How a nanobody meets the Deefgea BTB domain-containing protein

The surface covered here is a mixed one: greasy and aromatic side chains lie next to charged ones, and much of it is built from strands and the loops between them. It belongs to a BTB domain-containing protein from Deefgea, and the sequence shown may be only one domain of it. The binder is a nanobody, a single antibody domain that reaches its target mostly through three loops, CDR1, CDR2 and CDR3.

Target sequence: MAEIKLKRTTWRGAILLEGTEPLMVKVSQASENQLELTSPNALPLDVVMRFYLDVLDASRKNHEYIPMKVKVAESVLVASAHVFRSKLKITQIDEKPLAMLKTALDALN

Starting nanobody: EVQLVESGGGLVQPGGSLRLSCAASGRIFNIFAFGWFRQAPGQEREFVALIIVANGLQDYSDSAKGRFTISRDNAKNTVYLQMNSLKPEDTGVYFCAAFGYGPTPKTYWGQGTQVTVSS

Modelled complex:
């Protein structure tokens, strides 16, 4: 049985919500098609949003942001930590950004 | 603090072109992206285009793709929006935005420049 494996990360990112300023989030786990993140506010379910994943470039000195579209599949309040934990599906990512994401994921090992 | 000043708006006929400018000043070293947003009266502010500082990647709304081009002059800290094939539905106030990152992320907005597409 094949299993999609999320990798632990310390990455951050920005969610662009329509009509509002971007929401900065922490990315706890990621794969080529999923993100798990925490945020100070609840995220709307089933809404396609723009997301910019903050990763380091090949030199490991400069930040790069990987653009993609995402949709929140699940969002729950973690009351003890006063944050929301959300699972997101990557619904659209262009070829060059995807190659950057794969490279960043490989670097986690 | 970051200050953003838009210019280049005006009245243009359908099918015409305008180039908007956004001059950025202040503490801009923590900005991950610059963007353009627009707002028609009675509507929510909507995304138009964004350029990522670190790698120059561009992102556009569906309505802007193929007609608008965002660019940046790093030496002058100025962001541009070239708008071609303008339509009446492009009418609105265009805002420049700068998206900061760090422990206390913040978005900076300009005061806006009016674009009116009308015969």
């Amino acid at each position: 049985m094949a299993e999609i494996k999320l990798k632990r990360t310390t990455w951050r990112g920005a969610i662009l919500l329509e009509g509002t300023e971007p929401l900065m989030v922490k990315v706890s786990q990621a794969s080529e098609n999923q993100l798990e993140l925490t945020s100070p506010n609840a995220l709307p379910l089933d809404v396609v949003m723009r997301f910019y994943l903050d990763v380091l470039d090949a030199s490991r000195k400069n930040h790069e942001y990987i653009p993609m579209k995402v949709k929140v599949a699940e969002s729950v309040l973690v009351a003890s930590a006063h944050v929301f934990r959300s699972k997101l599906k990557i619904t659209q990512i262009d070829e060059k950004p995807l190659a950057m994401l794969k490279t960043a994921l490989d670097a986690l090992n | 603090e970051v200050q953003l000043v838009e210019s280049g708006g005006g009245l243009v006929q359908p099918g015409g072109s305008l180039r908007l400018s956004c001059a950025a000043s202040g503490r801009i070293f923590n900005i991950f992206a610059f963007g353009w947003f627009r707002q028609a009266p009675g509507q929510e502010r909507e995304f138009v285009a964004l350029i990522i500082v670190a790698n120059g990647l561009q992102d556009y709304s569906d309505s802007a793709k193929g007609r608008f081009t965002i660019s940046r002059d790093n030496a002058k800290n100025t962001v541009y929006l070239q708008m071609n094939s303008l339509k009446p539905e492009d009418t609105g106030v265009y805002f420049c935005a700068a998206f900061g990152y760090g422990p206390t992320p913040k978005t900076y907005w300009g005061q806006g420049t009016q674009v009116t597409v009308s015969s």

Numbers simply count along each chain as shown, so they don't follow an antibody numbering scheme. Everything here, structures and outcomes alike, is computed from models, and nothing has been measured.

In the starting model, F32 of CDR1 lies against the target's A14, Y52 and Y65. From CDR2, L50 and I52 meet Y52, I52 also reaches Y65, and L57 covers P67 and K96. D59 forms a salt bridge with R50, and N55 hydrogen-bonds to the backbone of Y65. In CDR3, F99 rests on P22, P105 on M24 and T107 on E21. Each step below changes the best design so far, which I'll call the incumbent.

The first step makes three changes: F to S at position 32, L to F at position 57 and D to M at position 59. In the incumbent, F32 sits among A14, Y52 and Y65, L57 covers P67 and K96, and D59 pairs with R50 while hydrogen-bonding to Y52. The trio ranks far worse, and the incumbent stays. The model finds no placement it trusts for the new side chains. One likely factor is that methionine has no charge to offer R50, though the three changes can't be told apart.

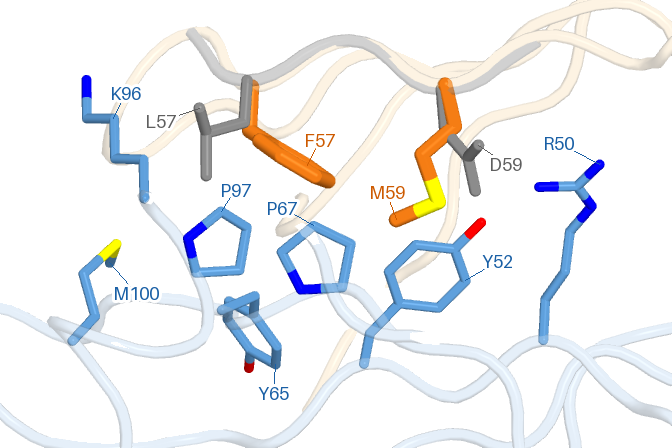
L57F and D59M laid onto the earlier design's pose, with the old side chains gray, the new ones orange and the target's R50, Y52, Y65, P67, K96, P97 and M100 blue. Dashes in these pictures mark polar contacts in a single prediction; some don't hold up in repeat predictions, and the text doesn't count them.

Next come F to Y at position 32 and, again, D to M at position 59. The old residues are the same aromatic contact with A14, Y52 and Y65, and the same charged partner of R50. In the prediction this pair comes out far behind, so neither change is kept. No reliable pose emerges for either residue. The lost charge at 59 is again a plausible cause, but tyrosine also brings a polar hydroxyl to a place where phenylalanine had none.

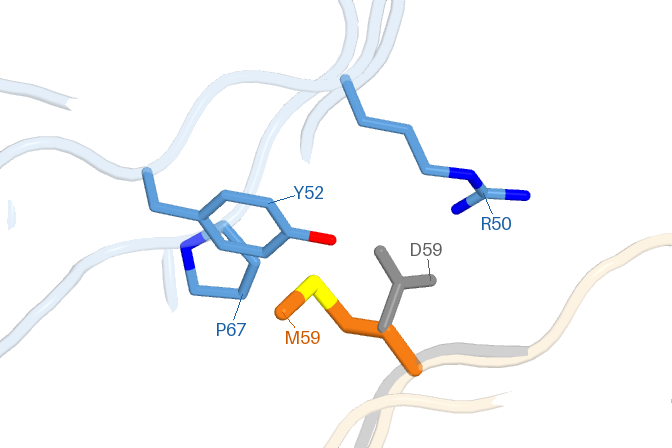
D59M laid onto the earlier design's pose, with the target's R50, Y52 and P67.

The next step combines F to E at position 32, N to L at position 55 and G to P at position 102. F32 has its usual three neighbors, N55 hydrogen-bonds to the backbone of Y65, and G102 in CDR3 just grazes R12. Together they are predicted to be strongly harmful, and the incumbent is unchanged. None of the three new residues is placed with confidence. Glutamate probably suits position 32 poorly, since it puts a charge where an aromatic ring had been lying against A14 and two tyrosines.

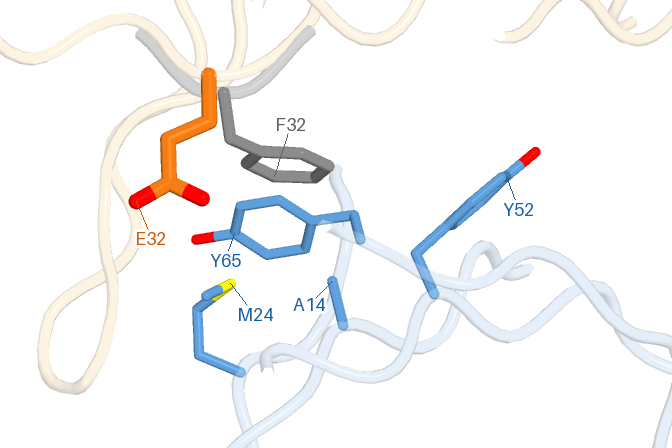
F32E laid onto the earlier design's pose, with the target's A14, M24, Y52 and Y65.

Now I to M at position 52, D to T at position 59 and Y to K at position 101. I52 lies on Y52 and Y65, D59 holds R50, and Y101 makes only slight contact with M24 and Y65. The combination ranks far worse, and all three changes are dropped. Again the model can't settle the new side chains. Threonine, like methionine before it, is uncharged, so the loss of the partner for R50 is a fair inference, though not an isolated one.

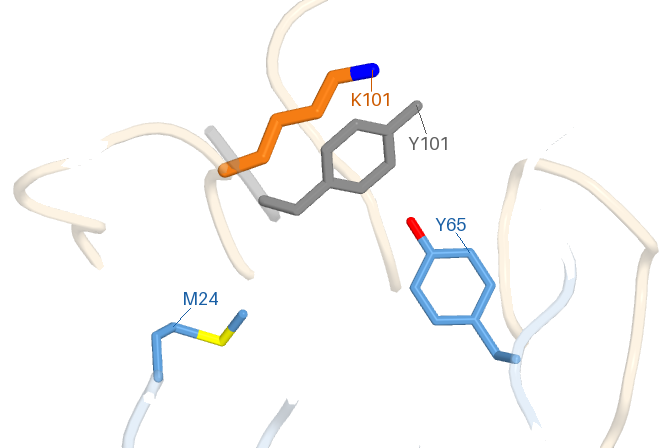
Y101K, with the target's M24 and Y65.

The following step pairs F to Y at position 32 with G to D at position 102. The phenylalanine touches A14, Y52 and Y65, and the glycine brushes R12. An aspartate near an arginine might sound attractive on paper. The prediction puts the pair behind, plainly though not drastically, and the incumbent stands. Neither new residue gets a dependable pose, so the hoped-for attraction between D102 and R12 isn't seen. Any side chain at 102 adds bulk that glycine lacks, which may be part of the trouble.

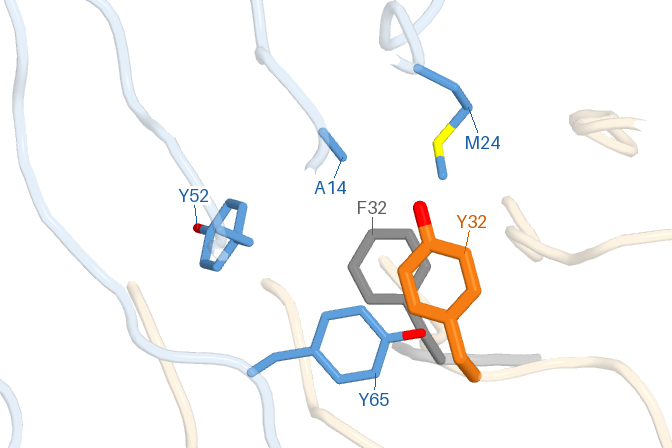
F32Y, with the target's A14, M24, Y52 and Y65.

CDR2 is next, with I to K at position 52 and N to Y at position 55. Isoleucine rests against Y52 and Y65, while asparagine hydrogen-bonds to the backbone of Y65. This pair is predicted to be very harmful, and it isn't carried forward. The model has no trusted position for either side chain. Lysine is long and charged where a compact, greasy residue had been, which probably counts against it, but tyrosine at 55 could share the blame.

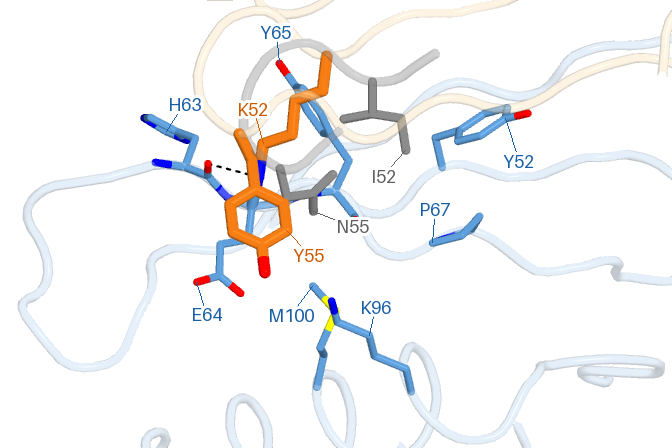
I52K and N55Y, with the target's Y52, H63, E64, Y65, P67, K96 and M100.

Moving to CDR3, the step changes F to L at position 99 and K to Y at position 106. F99 rests on P22, while K106 has no steady contact with the target. This one ranks level with the incumbent, so the incumbent remains. Leucine still meets P22, and tyrosine at 106 finds no lasting partner, just like the lysine. The likely reading is that P22 accepts another greasy side chain at 99.

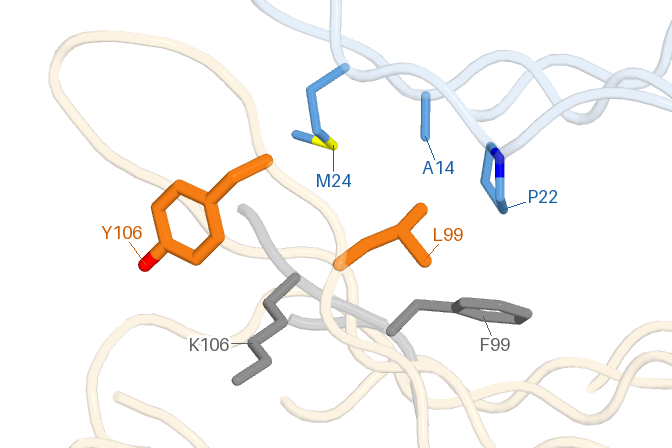
F99L and K106Y, with the target's A14, P22 and M24.

The same loop takes F to V at position 99 and G to S at position 100. The phenylalanine lies on P22, and the glycine is only marginally in touch with M24. The pair is predicted to be harmless, about even with the incumbent, which keeps its place. Valine meets both P22 and M24, and serine stays marginal. Elsewhere, T107 gains a hydrogen bond to the backbone of P22 while D59 loses its packing against R50. Valine is smaller than phenylalanine but still nonpolar, which probably explains why the contact survives.

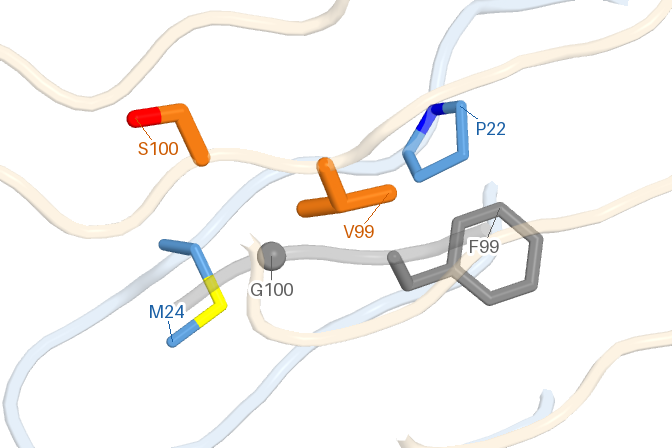
F99V and G100S, with the target's P22 and M24.

A single change follows: P to A at position 105, where the proline sits against M24. It makes no real difference in the ranking, and the incumbent keeps its proline. Alanine also rests against M24. A small nonpolar side chain seems to be enough for this contact.

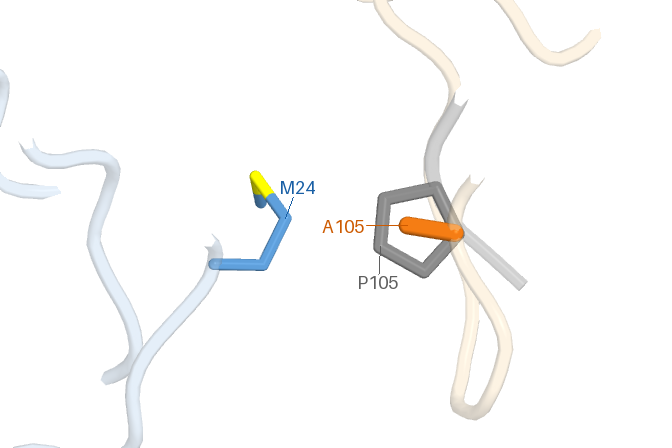
P105A, with the target's M24.

Back in CDR2, N to F at position 55 is joined by G to A at position 102. N55 supplies the hydrogen bond to the backbone of Y65, and G102 hardly meets R12. The two together rank worse, so both are left behind. Neither has a pose the model stands by. Phenylalanine can't replace the hydrogen bond made by asparagine's side chain, a likely cost, although the alanine may contribute too.

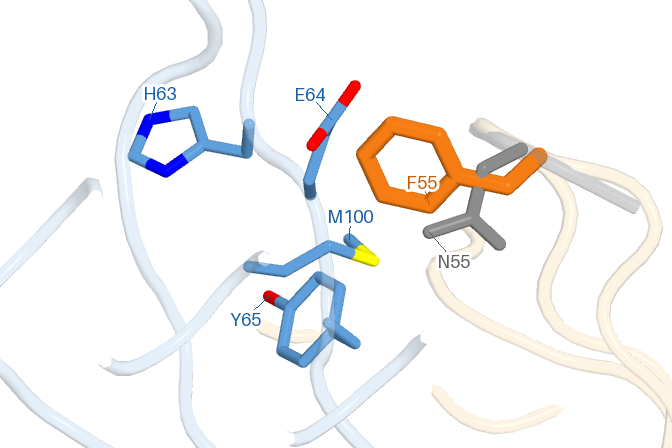
N55F laid onto the earlier design's pose, with the target's H63, E64, Y65 and M100.

Position 55 now changes alone, N to W, with the same hydrogen bond to the backbone of Y65 at stake. Tryptophan comes out far behind in the prediction, and asparagine stays in the incumbent. The model can't place the new ring system with confidence. With no companion change to blame, the loss belongs to this substitution, and tryptophan's much greater size is the simplest suspect.

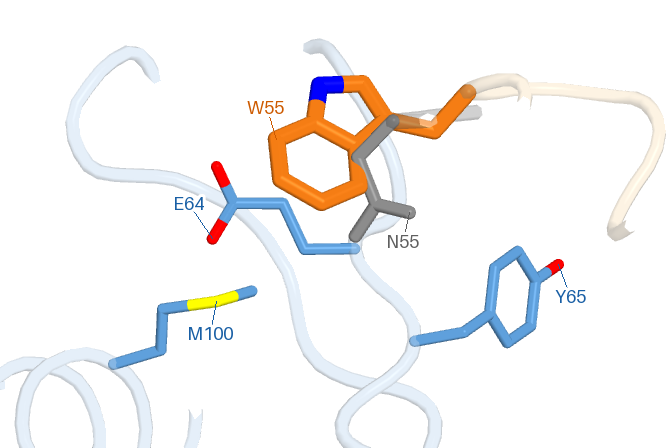
N55W, with the target's E64, Y65 and M100.

One position earlier, A becomes S at position 54, together with K to H at position 106. The alanine only skims H63 and E64, and the lysine touches nothing steadily. The pair ranks better, so S54 and H106 both enter the incumbent. Serine's side chain now hydrogen-bonds to the backbone of H63 and lies against E64, while H106 still lacks a steady contact. The contacts point to the serine's added hydroxyl as the likelier help, but the step doesn't separate the two.

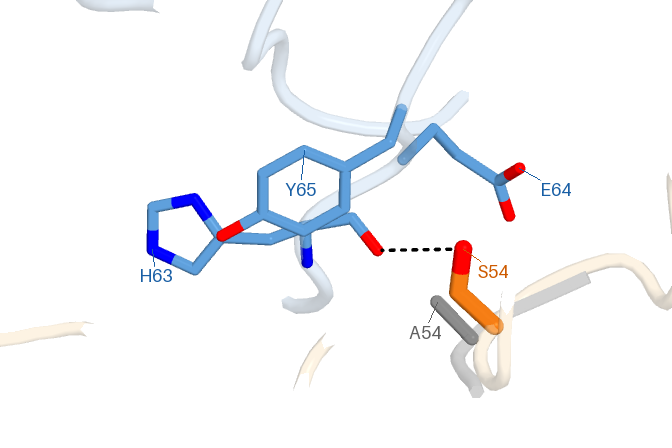
A54S, with the target's H63, E64 and Y65.

On this incumbent, the changes are I to Q at position 52 and L to F at position 57. I52 now touches Y52, Y65 and P67, and L57 shares P67 with it. The outcome is far worse, and the incumbent holds. Neither replacement is placed reliably. Glutamine, like the methionine and lysine seen earlier at 52, is longer and unbranched, so isoleucine's compact shape may matter here. The phenylalanine at 57 remains a possible culprit as well.

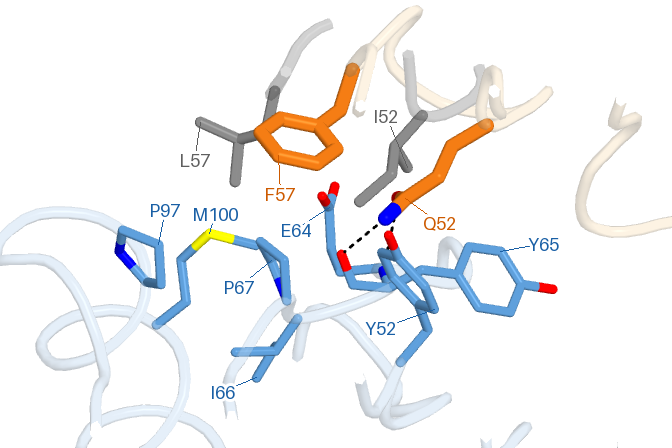
I52Q and L57F, with the target's Y52, E64, Y65, I66, P67, P97 and M100.

Next, Y to M at position 101, by itself. The tyrosine lies against Y65. This change is predicted to be helpful, and M101 joins the incumbent. Methionine reaches G13, A14, M24 and Y65, and the binder's backbone at 101 forms a hydrogen bond to R12. A flexible, nonpolar side chain probably suits this largely greasy patch, whereas the lysine in the earlier losing trio would have carried a charge into it.

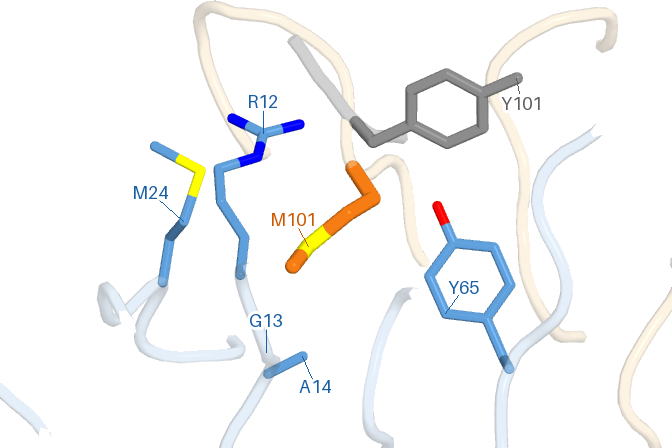
Y101M, with the target's R12, G13, A14, M24 and Y65.

The next step takes L to I at position 57 and returns to P to A at position 105. Leucine covers P67 and K96, and proline rests on M24. Together they come out ahead, and both are carried forward. Isoleucine keeps the P67 and K96 contacts, A105 meets P22 as well as M24, and M101 now also packs against R12. The contacts don't say which change matters more. P105A alone was neutral in an earlier background, which hints at a role for I57 without proving it.

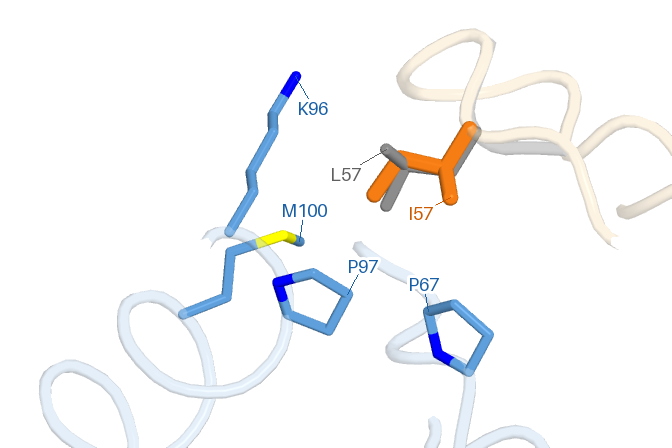
L57I, with the target's P67, K96, P97 and M100.

Three changes come next: F to Q at position 32, L to V at position 50 and A to L at position 105. F32 still touches A14, Y52 and Y65, L50 lies on Y52, and A105 meets P22 and M24. The trio is predicted to be severely harmful, and the incumbent is untouched. This time the new residues do have poses. Q32 packs against H63 and Y65 and hydrogen-bonds to Y65, but it loses A14 and Y52. V50 and L105 keep their neighbors, E44 gains contact with G19, and I57 gains P97. Meanwhile D59 no longer packs on R50, F99 leaves L16, and M101 leaves A14. Swapping an aromatic ring for a polar chain at 32 is a likely cost that one hydrogen bond doesn't repay, though the other two changes can't be cleared.

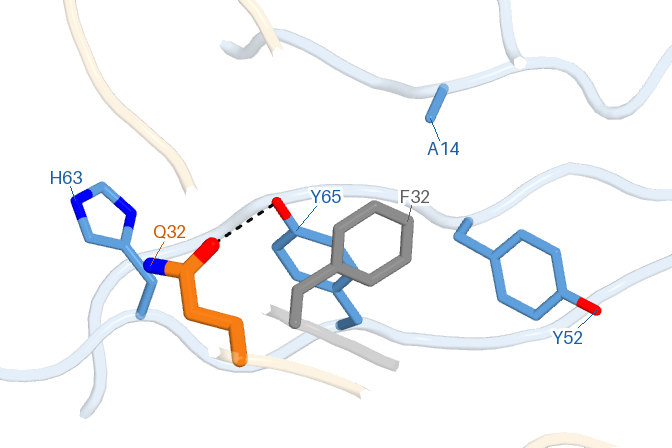
F32Q, with the target's A14, Y52, H63 and Y65.

Now F to S at position 29, Q to T at position 58 and T to A at position 107. The first two old residues have no steady contact with the target, while T107 hydrogen-bonds to E21. The set ranks better, and all three changes are kept. S29 and T58 still touch nothing steadily, and A107 rests on P22. The hydrogen bond to E21 from position 107 is gone, as are F47's packing on L16 and D59's hydrogen bond to Y52. The contacts alone don't explain the gain, and no single change can claim it.

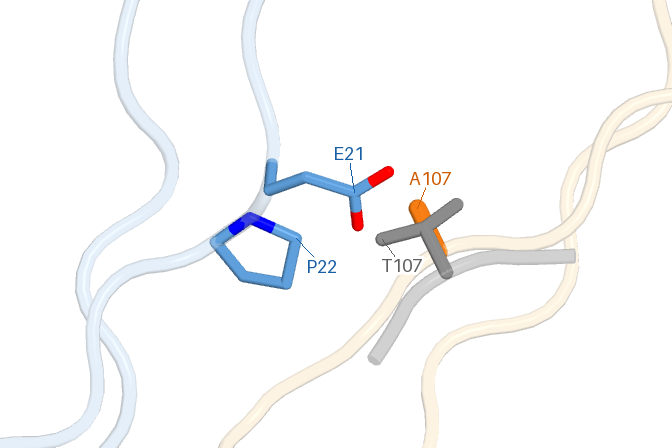
T107A, with the target's E21 and P22.

The next change is F to L at position 99, alone, where the phenylalanine meets L16 and P22. The result is a near tie, and the incumbent keeps F99. Leucine holds P22 but gives up L16, while F47 regains its packing on L16. That compensation may be why so little shifts.

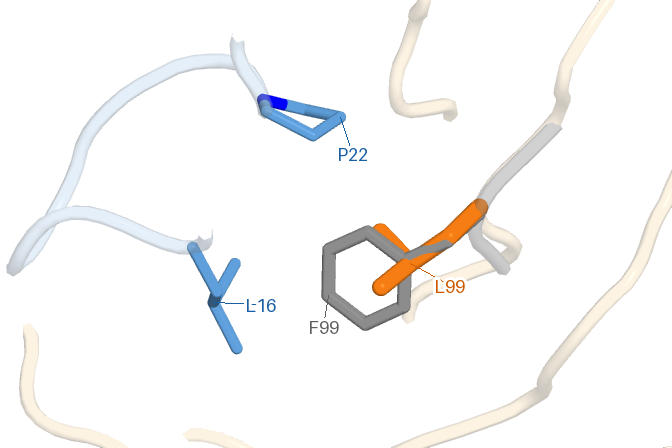
F99L, with the target's L16 and P22.

That closes the series, and the incumbent is the best design overall. It ranks far better than the start and carries eight changes: F29S, A54S, L57I, Q58T, Y101M, P105A, K106H and T107A.

Final nanobody: EVQLVESGGGLVQPGGSLRLSCAASGRISNIFAFGWFRQAPGQEREFVALIIVSNGITDYSDSAKGRFTISRDNAKNTVYLQMNSLKPEDTGVYFCAAFGMGPTAHAYWGQGTQVTVSS

The model is confident about how this interface fits together, which is not evidence that it binds. In the final model, H106 hydrogen-bonds to E21, S54 and N55 both hydrogen-bond to E64, and N55 keeps its bond to the backbone of Y65. One blemish remains: the binder's E44 sits near the target's E18, and the two carry like charges.

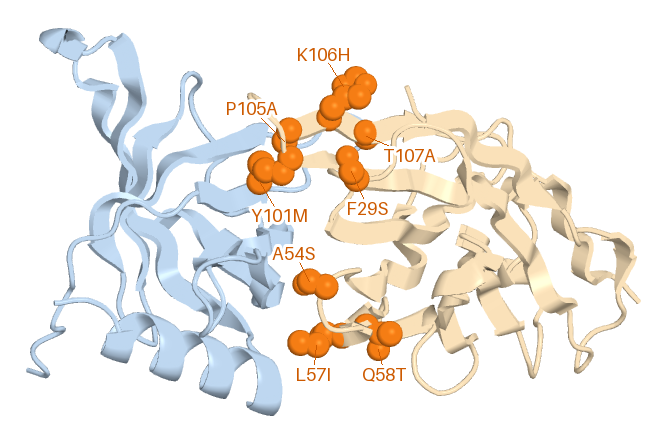
The whole final complex, with the target pale blue, the binder pale orange and the side chains that differ from the start shown as orange spheres.

So what does this target want from a binder? The predictions favor an aromatic, nonpolar residue at 32, against A14, Y52 and Y65. Serine, tyrosine, glutamate and glutamine all sit in losing combinations there, though never alone. They favor a compact, branched, greasy residue at 52, with the same caution about companions. At 55 they favor asparagine: tryptophan fails by itself, and leucine, tyrosine and phenylalanine fail in company.

At 59, a negative charge facing R50 looks worth keeping, since both uncharged replacements appear in steps that rank far worse. Position 57 seems to want a branched aliphatic residue over P67 and K96, and phenylalanine is best avoided. Serine at 54 is a promising small polar contact near H63 and E64. At 101, methionine is the clearest single gain, and a positive charge is a poor bet. Glycine at 102 is safest left alone, as every replacement tried there falls in a losing set.

Position 99 is forgiving, provided it stays greasy over P22, and 105 accepts a small nonpolar residue near M24. Above all, the predictions advise against trading the central greasy contacts, or the charge facing R50, for side chains of a different character.